Engineer: The target is a YopX family protein from Fusobacterium, perhaps only one domain of it, and the binder is a nanobody. Numbering simply counts along each chain.

Target: MKYRVWDKVKRRFADNIVLDKDGDLIEFYQGTSDWTYLTPGECVDRYLISMCSLCKDEREQYIYEGDLVRIDSERPLYTVTYEEGKFLLQNDENAVLHDLFEFYPFQLKKVGNIYQN

Starting nanobody: QVQLVESGGGSVQAGGSLRLSCAASGYTLSLYTLGWFRQAPGKEREGVAALNPVTDDTYYADSVKGRFTVSLDNAKNTVYLQMNSLKPEDTALYYCAATRIVPSNLLSPESYRYWGQGTQVTVSA

Folding the sequences together gives this model.
């Protein structure tokens, strides 16, 4: 399982937070093998999990939940969402919804994400 | 399925307060852009308050700034709208709404995928 963890406090993707098999977050201390489980409050208040779709864009970059993409070089911007086990593309008008897997990599251009805006 | 249920509506005299609640089942609200909307008879639905799940920033319509506060209680998986200094003009059916995107305008109802049934707020002069 591939994912990113956004740290809302430090405003960066964390490199020391790991998701266990039950969905709980573990913090590792830099330069050591020490670790601890985060409390439920720490998990939901500070960290956002961004799941990898294992799909890639035209530049061979992995596409994650929360990424912003364009399809076939067209102007509309889509957010990659992950709902009920599916990766979807959704625009601001909520009326346009695509399954991410219906597109080939050459059709997709990753242009940003909702976290680092 | 995303199901949103509002509560806390009712009748109150001008100057009074109400707290609306919106609970969700089957998913975690902290992952969603959350909004409160209202619709008075004969008017279009308008955005009242919203919360950005990435930044925790809050947004308010000008007509309610300083009087209304949106908040999320993660432990209860419930979003609230605290409404103070209520005016007759606040009389409306109030909806909570959720969406997984971070819209360009968080107060735009077109951007929200999931909606509650609404709870009535009536403010007497």
């Amino acid at each position: 399982m591939k994912y990113r963890v956004w740290d809302k406090v430090k405003r960066r993707f964390a490199d020391n937070i790991v998701l266990d098999k039950d969905g709980d977050l573990i913090e590792f201390y830099q330069g050591t093998s020490d670790w601890t489980y985060l409390t439920p409050g720490e998990c939901v208040d500070r960290y956002l999990i961004s799941m990898c779709s294992l799909c890639k864009d035209e530049r061979e970059q992995y596409i994650y939940e929360g990424d912003l993409v364009r399809i076939d070089s067209e102007r509309p911007l889509y957010t990659v969402t992950y709902e009920e086990g599916k990766f979807l593309l959704q625009n601001d008008e909520n009326a346009v919804l695509h399954d991410l897997f219906e597109f080939y990599p050459f059709q997709l251009k990753k242009v940003g994400n909702i976290y680092q805006n | 399925q995303v199901q949103l249920v509002e509560s806390g509506g009712g009748s109150v005299q001008a100057g009074g307060s109400l707290r609306l609640s919106c609970a969700a089942s089957g998913y975690t609200l902290s992952l969603y852009t959350l909004g409160w909307f209202r619709q008075a008879p004969g008017k279009e639905r308008e955005g009242v308050a919203a919360l950005n799940p990435v930044t925790d920033d809050t947004y308010y319509a000008d007509s309610v700034k300083g009087r209304f506060t949106v908040s999320l209680d993660n432990a209860k998986n419930t979003v609230y709208l605290q409404m103070n200094s209520l005016k007759p003009e606040d009389t409306a059916l109030y909806y909570c709404a959720a969406t997984r995107i971070v819209p360009s305008n968080l107060l735009s109802p077109e951007s929200y995928r999931y909606w509650g049934q609404g709870t009535q707020v009536t403010v007497s002069a």

How does the starting design sit?

Analyst: Everything we discuss, poses and outcomes alike, is computed; nothing has been measured in a laboratory. In the model, CDR3 does most of the work. Its R100 forms a salt bridge with the target's E65 and lies along T81 and E83, while I101 rests against T79, Q90 and D92. S104 and S111 hydrogen-bond to D92, and Y114 to E83. From CDR2, V54 fills a greasy spot formed by the target's L48, I114 and Y115, and D56 pairs with K8. The framework adds N74, beside the target's V44 and D45.

Engineer: The first variant has two mutations: S to G at position 30 in CDR1, and S to R at position 108 in CDR3. What happens?

Analyst: The modelled interface improves, so this variant becomes the parent. The contacts explain little of it. S30 only grazes the target's V44 and L48, and G30 keeps just the touch on L48. S108 has no steady partner, whereas R108 comes loosely near E93, where its positive charge may help. T99 loses its hydrogen bond to Q90. The two mutations arrive together, so neither can claim the gain.

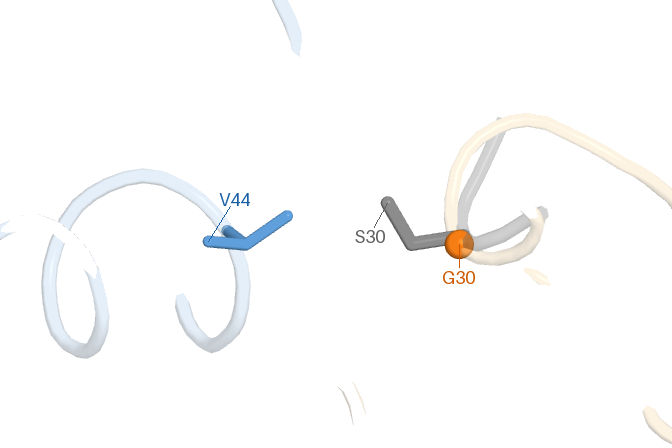
S to G at position 30, near the target's V44; old side chain gray, new one orange, target blue. Dashes in these pictures mark polar contacts in a single prediction; a bond that most other predictions lack is treated as absent in the text.

Engineer: Next, in CDR3, R to G at position 100 and P to F at position 103. What is the effect?

Analyst: This variant is predicted to be strongly deleterious, and the parent stays. R100 bridges to the target's E65, lies against T81 and E83, and its side chain hydrogen-bonds to the backbone of Y82. P103 merely brushes D92. The model finds no reliable placement for the variant, so there are no new contacts to read. G100 has no side chain to replace the arginine's charge and reach, which is a likely part of the problem, but F103 may contribute too.

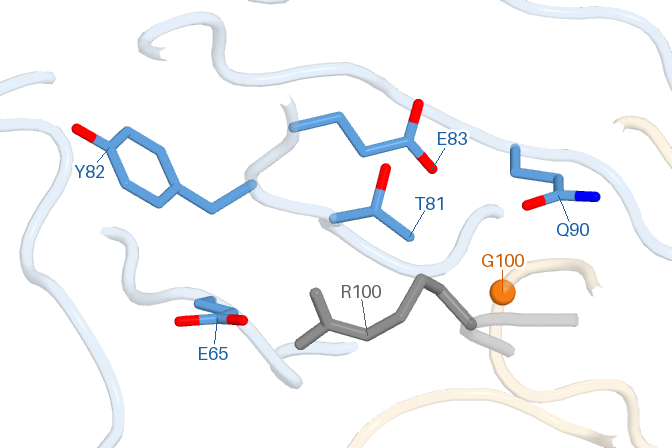
R to G at position 100, with the target's E65, T81, Y82, E83 and Q90.

Engineer: Now a single mutation in CDR3, S to K at position 111. How does it fare?

Analyst: It is predicted to destabilize the complex severely, and the parent is unchanged. S111 uses its side chain to hydrogen-bond to the backbone of the target's D92, and its own backbone to bond to N94. With K111 the model no longer settles on a pose. The likeliest reason is size: a long lysine replaces a small serine at a close contact.

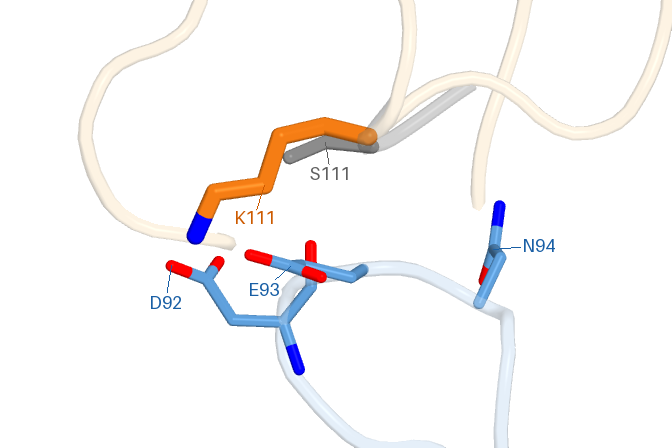
S to K at position 111, laid onto the earlier design's pose, with the target's D92, E93 and N94.

Engineer: Then V to Q at position 54 in CDR2, with I to N at position 101 in CDR3. What do the predictions say?

Analyst: The modelled interface deteriorates drastically, so the parent holds. V54 sits against the target's L48, I114 and Y115; I101 covers T79, Q90 and D92. Both mutations put a polar side chain where a greasy one was buried, which probably costs packing. No dependable pose emerges, and the pair can't be separated here.

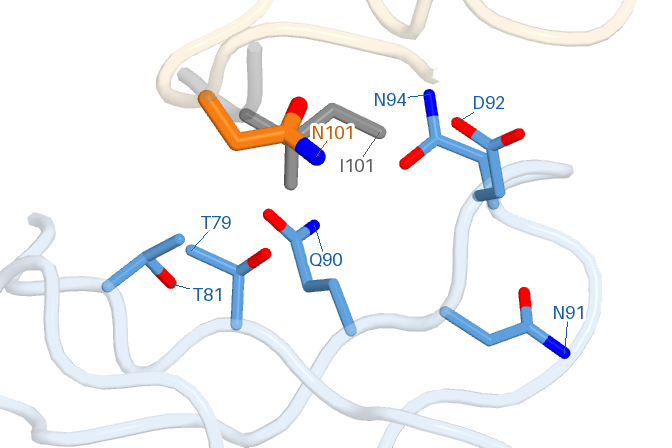
I to N at position 101, laid onto the earlier design's pose, with the target's T79, T81, Q90, N91, D92 and N94.

Engineer: Position 54 again, alone this time: V to Y. Does an aromatic side chain suit it?

Analyst: No: the mutation is predicted to be highly deleterious, and the parent remains. The same valine contacts with the target's L48, I114 and Y115 are at stake, and again the model can't place the variant with confidence. Tyrosine can pack against greasy neighbors, so lack of room is the more likely trouble. Here the loss belongs to position 54 alone.

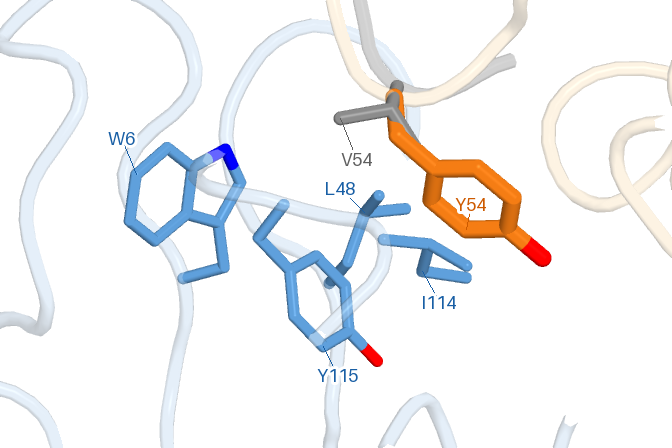
V to Y at position 54, with the target's W6, L48, I114 and Y115.

Engineer: The next variant combines P to R at position 53 in CDR2 with R to W at position 113 in CDR3. Where does it land?

Analyst: It is predicted to be neutral, so the parent is kept. R53 makes the same backbone hydrogen bond to the target's K8 as P53 did. R113 gives up a salt bridge with E83, and W113 lies against Q90, A95 and L97 instead. The pose shifts: the binder's Y27 reaches Y82, and Y32 reaches E65 and I114, while R100 loses its bonds to E65 and Y82 and S111 its bond to D92. Gains and losses seem to offset each other.

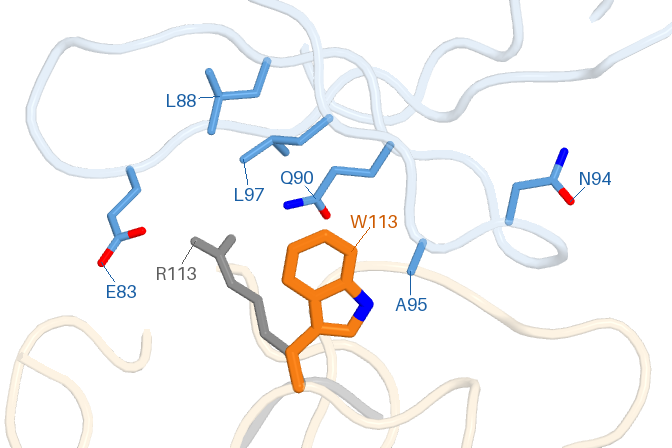
R to W at position 113, with the target's E83, L88, Q90, N94, A95 and L97.

Engineer: P to R at position 53 returns, now with S to R at position 104 in CDR3. What changes?

Analyst: The modelled interface improves, and this variant is the new parent. R53 now forms a salt bridge with the target's E65. R104 keeps the backbone hydrogen bond to D92 that S104 made, and its side chain adds salt bridges to D92 and E93. Extra positive charge against an acidic surface plausibly helps, though the two arginines aren't separated. V54 loses its contact with L48, and R100 its bond to the backbone of Y82.

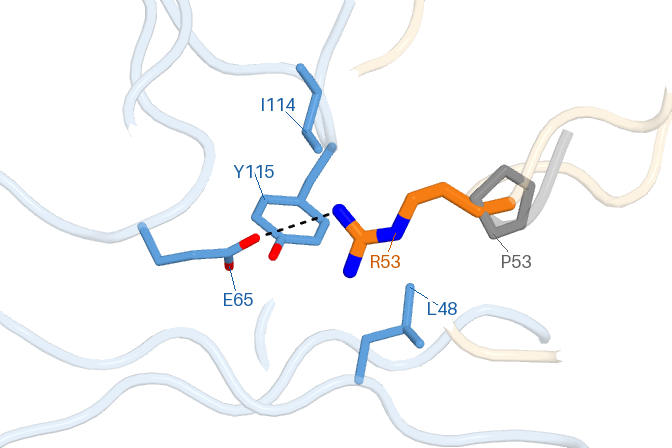
P to R at position 53, with the target's L48, E65, I114 and Y115.

Engineer: Beside it in CDR3, N to D at position 105, on its own. What is the result?

Analyst: The mutation is predicted to be beneficial and is carried into the parent. The contacts don't explain why: neither N105 nor D105 holds a steady partner on the target. Elsewhere, Y27 settles against Y82 and E83, and Y32 hydrogen-bonds to E65, while R53 and R100 lose their salt bridges with E65. As a single mutation it earns the credit, but the mechanism stays open.

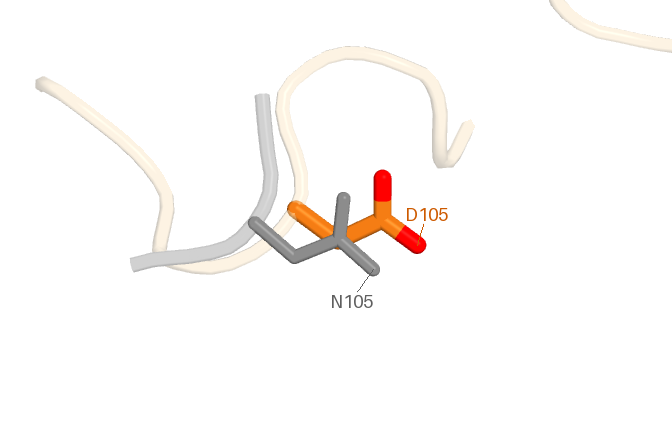
N to D at position 105, with no target residue close enough to be drawn.

Engineer: With that parent, try R to G at position 100 and R to N at position 113. What follows?

Analyst: The complex is predicted to be strongly destabilized, and the parent stands. In the parent both arginines pair with the target's E83; R100 also lies along T81, and R113 bonds to Q90 and rests against L97. G100 only skims T79 and T81, and N113 only skims E83 and Q90. Losing two positive charges beside E83 is the probable cost, shared between them. New contacts from S111 to D92 and Y114 to E83 don't make up for it.

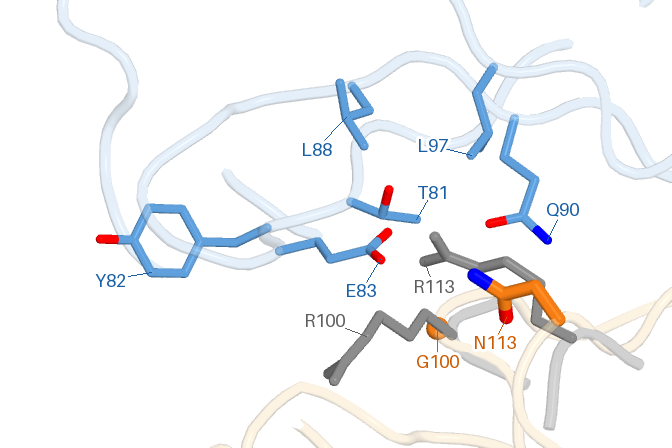
R to G at position 100 and R to N at position 113, with the target's T81, Y82, E83, L88, Q90 and L97.

Engineer: Now R to K at position 53 and R back to S at position 104. Which way does it go?

Analyst: Neither way; the variant is predicted to be neutral and the parent stays. K53 keeps the backbone hydrogen bond to the target's K8 that R53 makes in this parent. S104 gives up the salt bridges to D92 and E93 but still bonds to D92 through both backbone and side chain. Those remaining bonds may cushion the lost charge.

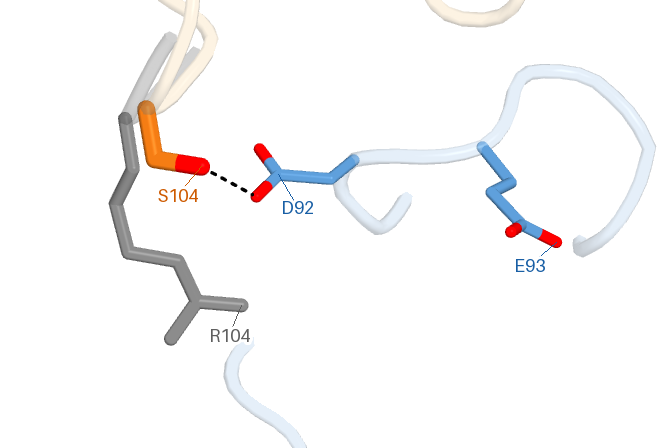
R to S at position 104, with the target's D92 and E93.

Engineer: Two CDR1 mutations: G back to S at position 30, and Y to D at position 32. What is predicted?

Analyst: A severe deterioration of the modelled interface, so the parent is retained. Y32 hydrogen-bonds to the target's E65 and Y115 and lies against I114; G30 just grazes E65. The model reaches no trustworthy pose for the variant. D32 would bring a negative charge towards E65, so repulsion is a reasonable suspicion, but S30 is changed as well.

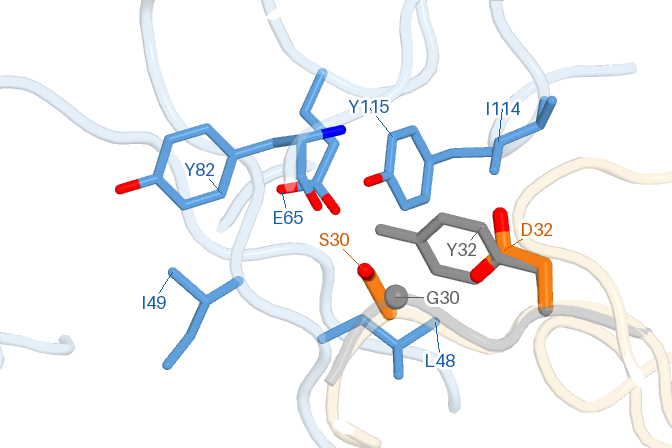
Y to D at position 32 and G to S at position 30, laid onto the earlier design's pose, with the target's L48, I49, E65, Y82, I114 and Y115.

Engineer: Back in CDR3, E to H at position 110 and Y to W at position 114. And these?

Analyst: The pair is predicted to be neutral, leaving the parent in place. E110 has no steady partner, while H110 gains a backbone-to-backbone hydrogen bond with the target's A95. Y114 bonds to E83, but W114 only grazes it, and Y27 loses its contact with Y82. One new bond may roughly pay for what is lost.

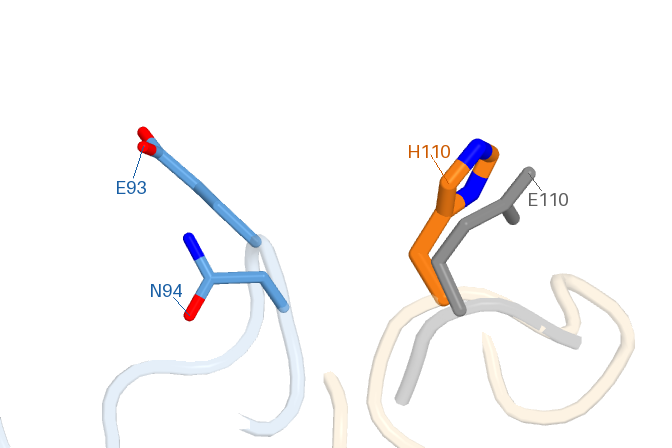
E to H at position 110, with the target's E93 and N94.

Engineer: Y to R at position 32, with I to P at position 101. How does this variant compare?

Analyst: The modelled interface deteriorates, and the parent is kept. R32 looks well connected: a salt bridge to the target's E65, bonds to Y115 and the backbone of I49, and contact with I114. P101 still touches T79 and Q90 and adds T81, but loses D92. Meanwhile R113 lets go of Q90 and L97. That loss may outweigh the new bonds, though the contacts don't show which mutation causes it.

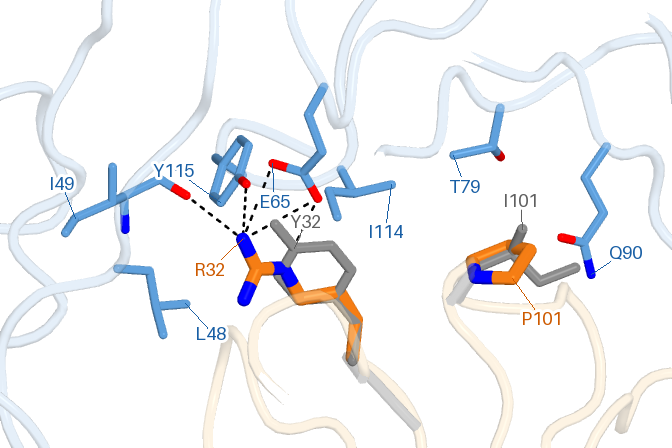
Y to R at position 32 and I to P at position 101, with the target's L48, I49, E65, T79, Q90, I114 and Y115.

Engineer: Then Y to F at position 27 in CDR1 and R to A at position 113. What happens?

Analyst: This variant is predicted to be deleterious, and the parent remains. Y27 rests against the target's Y82, E83 and E84, but F27 holds nothing steadily. A113 likewise loses every contact R113 has with E83, Q90 and L97, as expected for a small, uncharged side chain. The pose shifts, and Y32 trades E65, I114 and Y115 for E83. R53 regains its salt bridge to E65, without rescuing the variant.

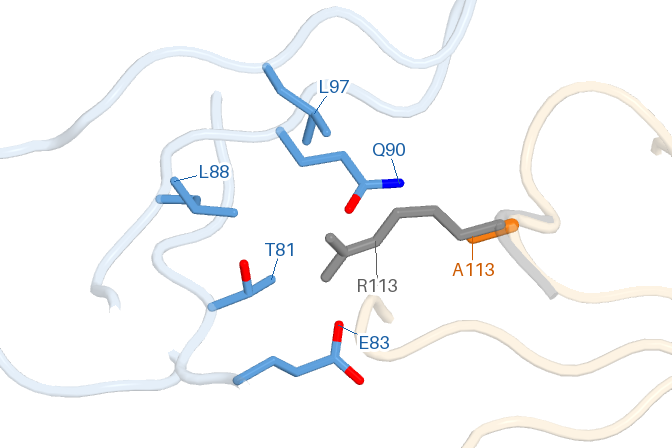
R to A at position 113, with the target's T81, E83, L88, Q90 and L97.

Engineer: Next, D to G at position 56 in CDR2 and E to L at position 110. What is the outcome?

Analyst: The complex is predicted to be destabilized, so the parent is unchanged. D56 forms a salt bridge with the target's K8, and G56 has no side chain to do so. L110 makes only light contact with E93, N94 and A95. The missing charge pair is the likelier cause, but the variant doesn't isolate it.

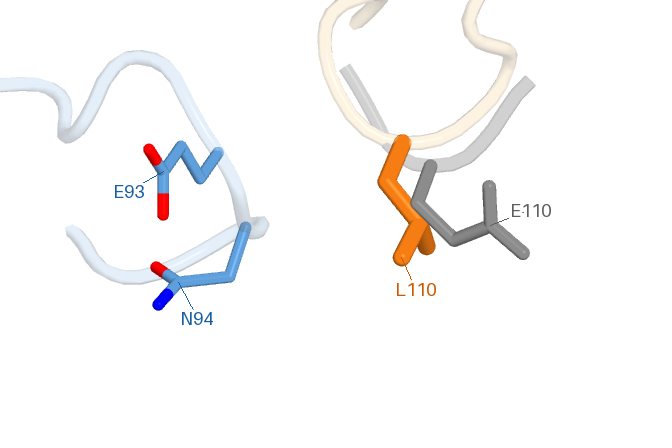
E to L at position 110, with the target's E93 and N94.

Engineer: And Y to I at position 27 with R to G at position 100?

Analyst: The pair is predicted to be deleterious, and the parent holds. I27 loses the target's Y82, E83 and E84, and G100 keeps only a faint touch on T81, without the salt bridge to E83. R53 picks up E65, I114 and Y115, but Y32 gives up those same three. The lost charge at position 100 probably matters, with position 27 a possible partner in the loss.

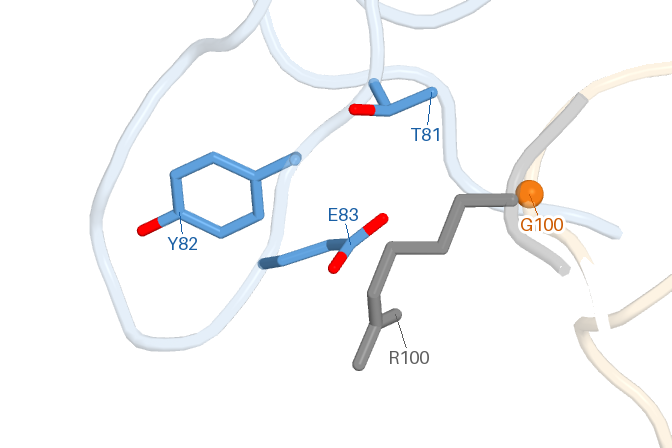
R to G at position 100, with the target's T81, Y82 and E83.

Engineer: So which design is the overall best?

Analyst: The parent set by D105. It carries G30, R53, R104, D105 and R108, and its modelled interface improves on the start by a large margin.

Final design: QVQLVESGGGSVQAGGSLRLSCAASGYTLGLYTLGWFRQAPGKEREGVAALNRVTDDTYYADSVKGRFTVSLDNAKNTVYLQMNSLKPEDTALYYCAATRIVPRDLLRPESYRYWGQGTQVTVSA

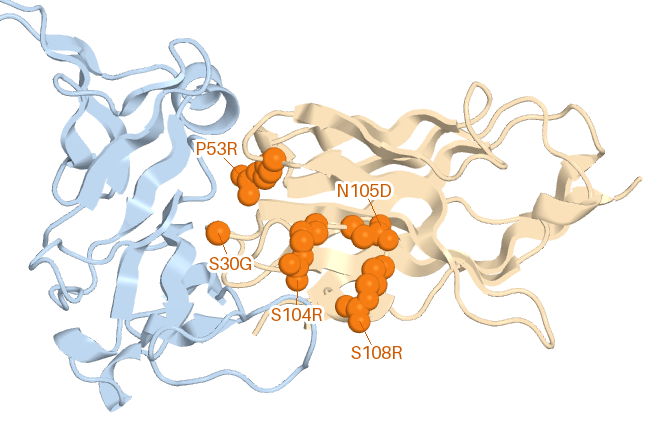
The whole final complex, target pale blue and binder pale orange, with side chains that differ from the start as orange spheres.

Engineer: What does this target want from a binder?

Analyst: The predictions favor positive charge in CDR3 facing the target's acidic E83, D92 and E93. R100 is the steadiest example: every variant with G there does worse, though always alongside another mutation. At 113, N and A accompany losses, yet W comes out neutral in a shifted pose, so arginine isn't the only option. R104 arrives with a gain, but returning to S alongside K53 costs nothing clear, so treat it as helpful rather than essential.

Against the target's L48, I114 and Y115, they favor a compact, greasy side chain: V54 is the clearest case, since Y alone fails badly. I101 seems to suit its site too, though N and P there are tested only in pairs. In CDR1, keep Y27 and Y32; every replacement tried sits in a losing variant, again never alone. Keep S111 small, and keep D56 opposite K8, the latter with less certainty. D105 is worth keeping even though its benefit is unexplained.

Avoid bulk at 54 and 111, and be wary of negative charge near E65 or of stripping arginines from around E83.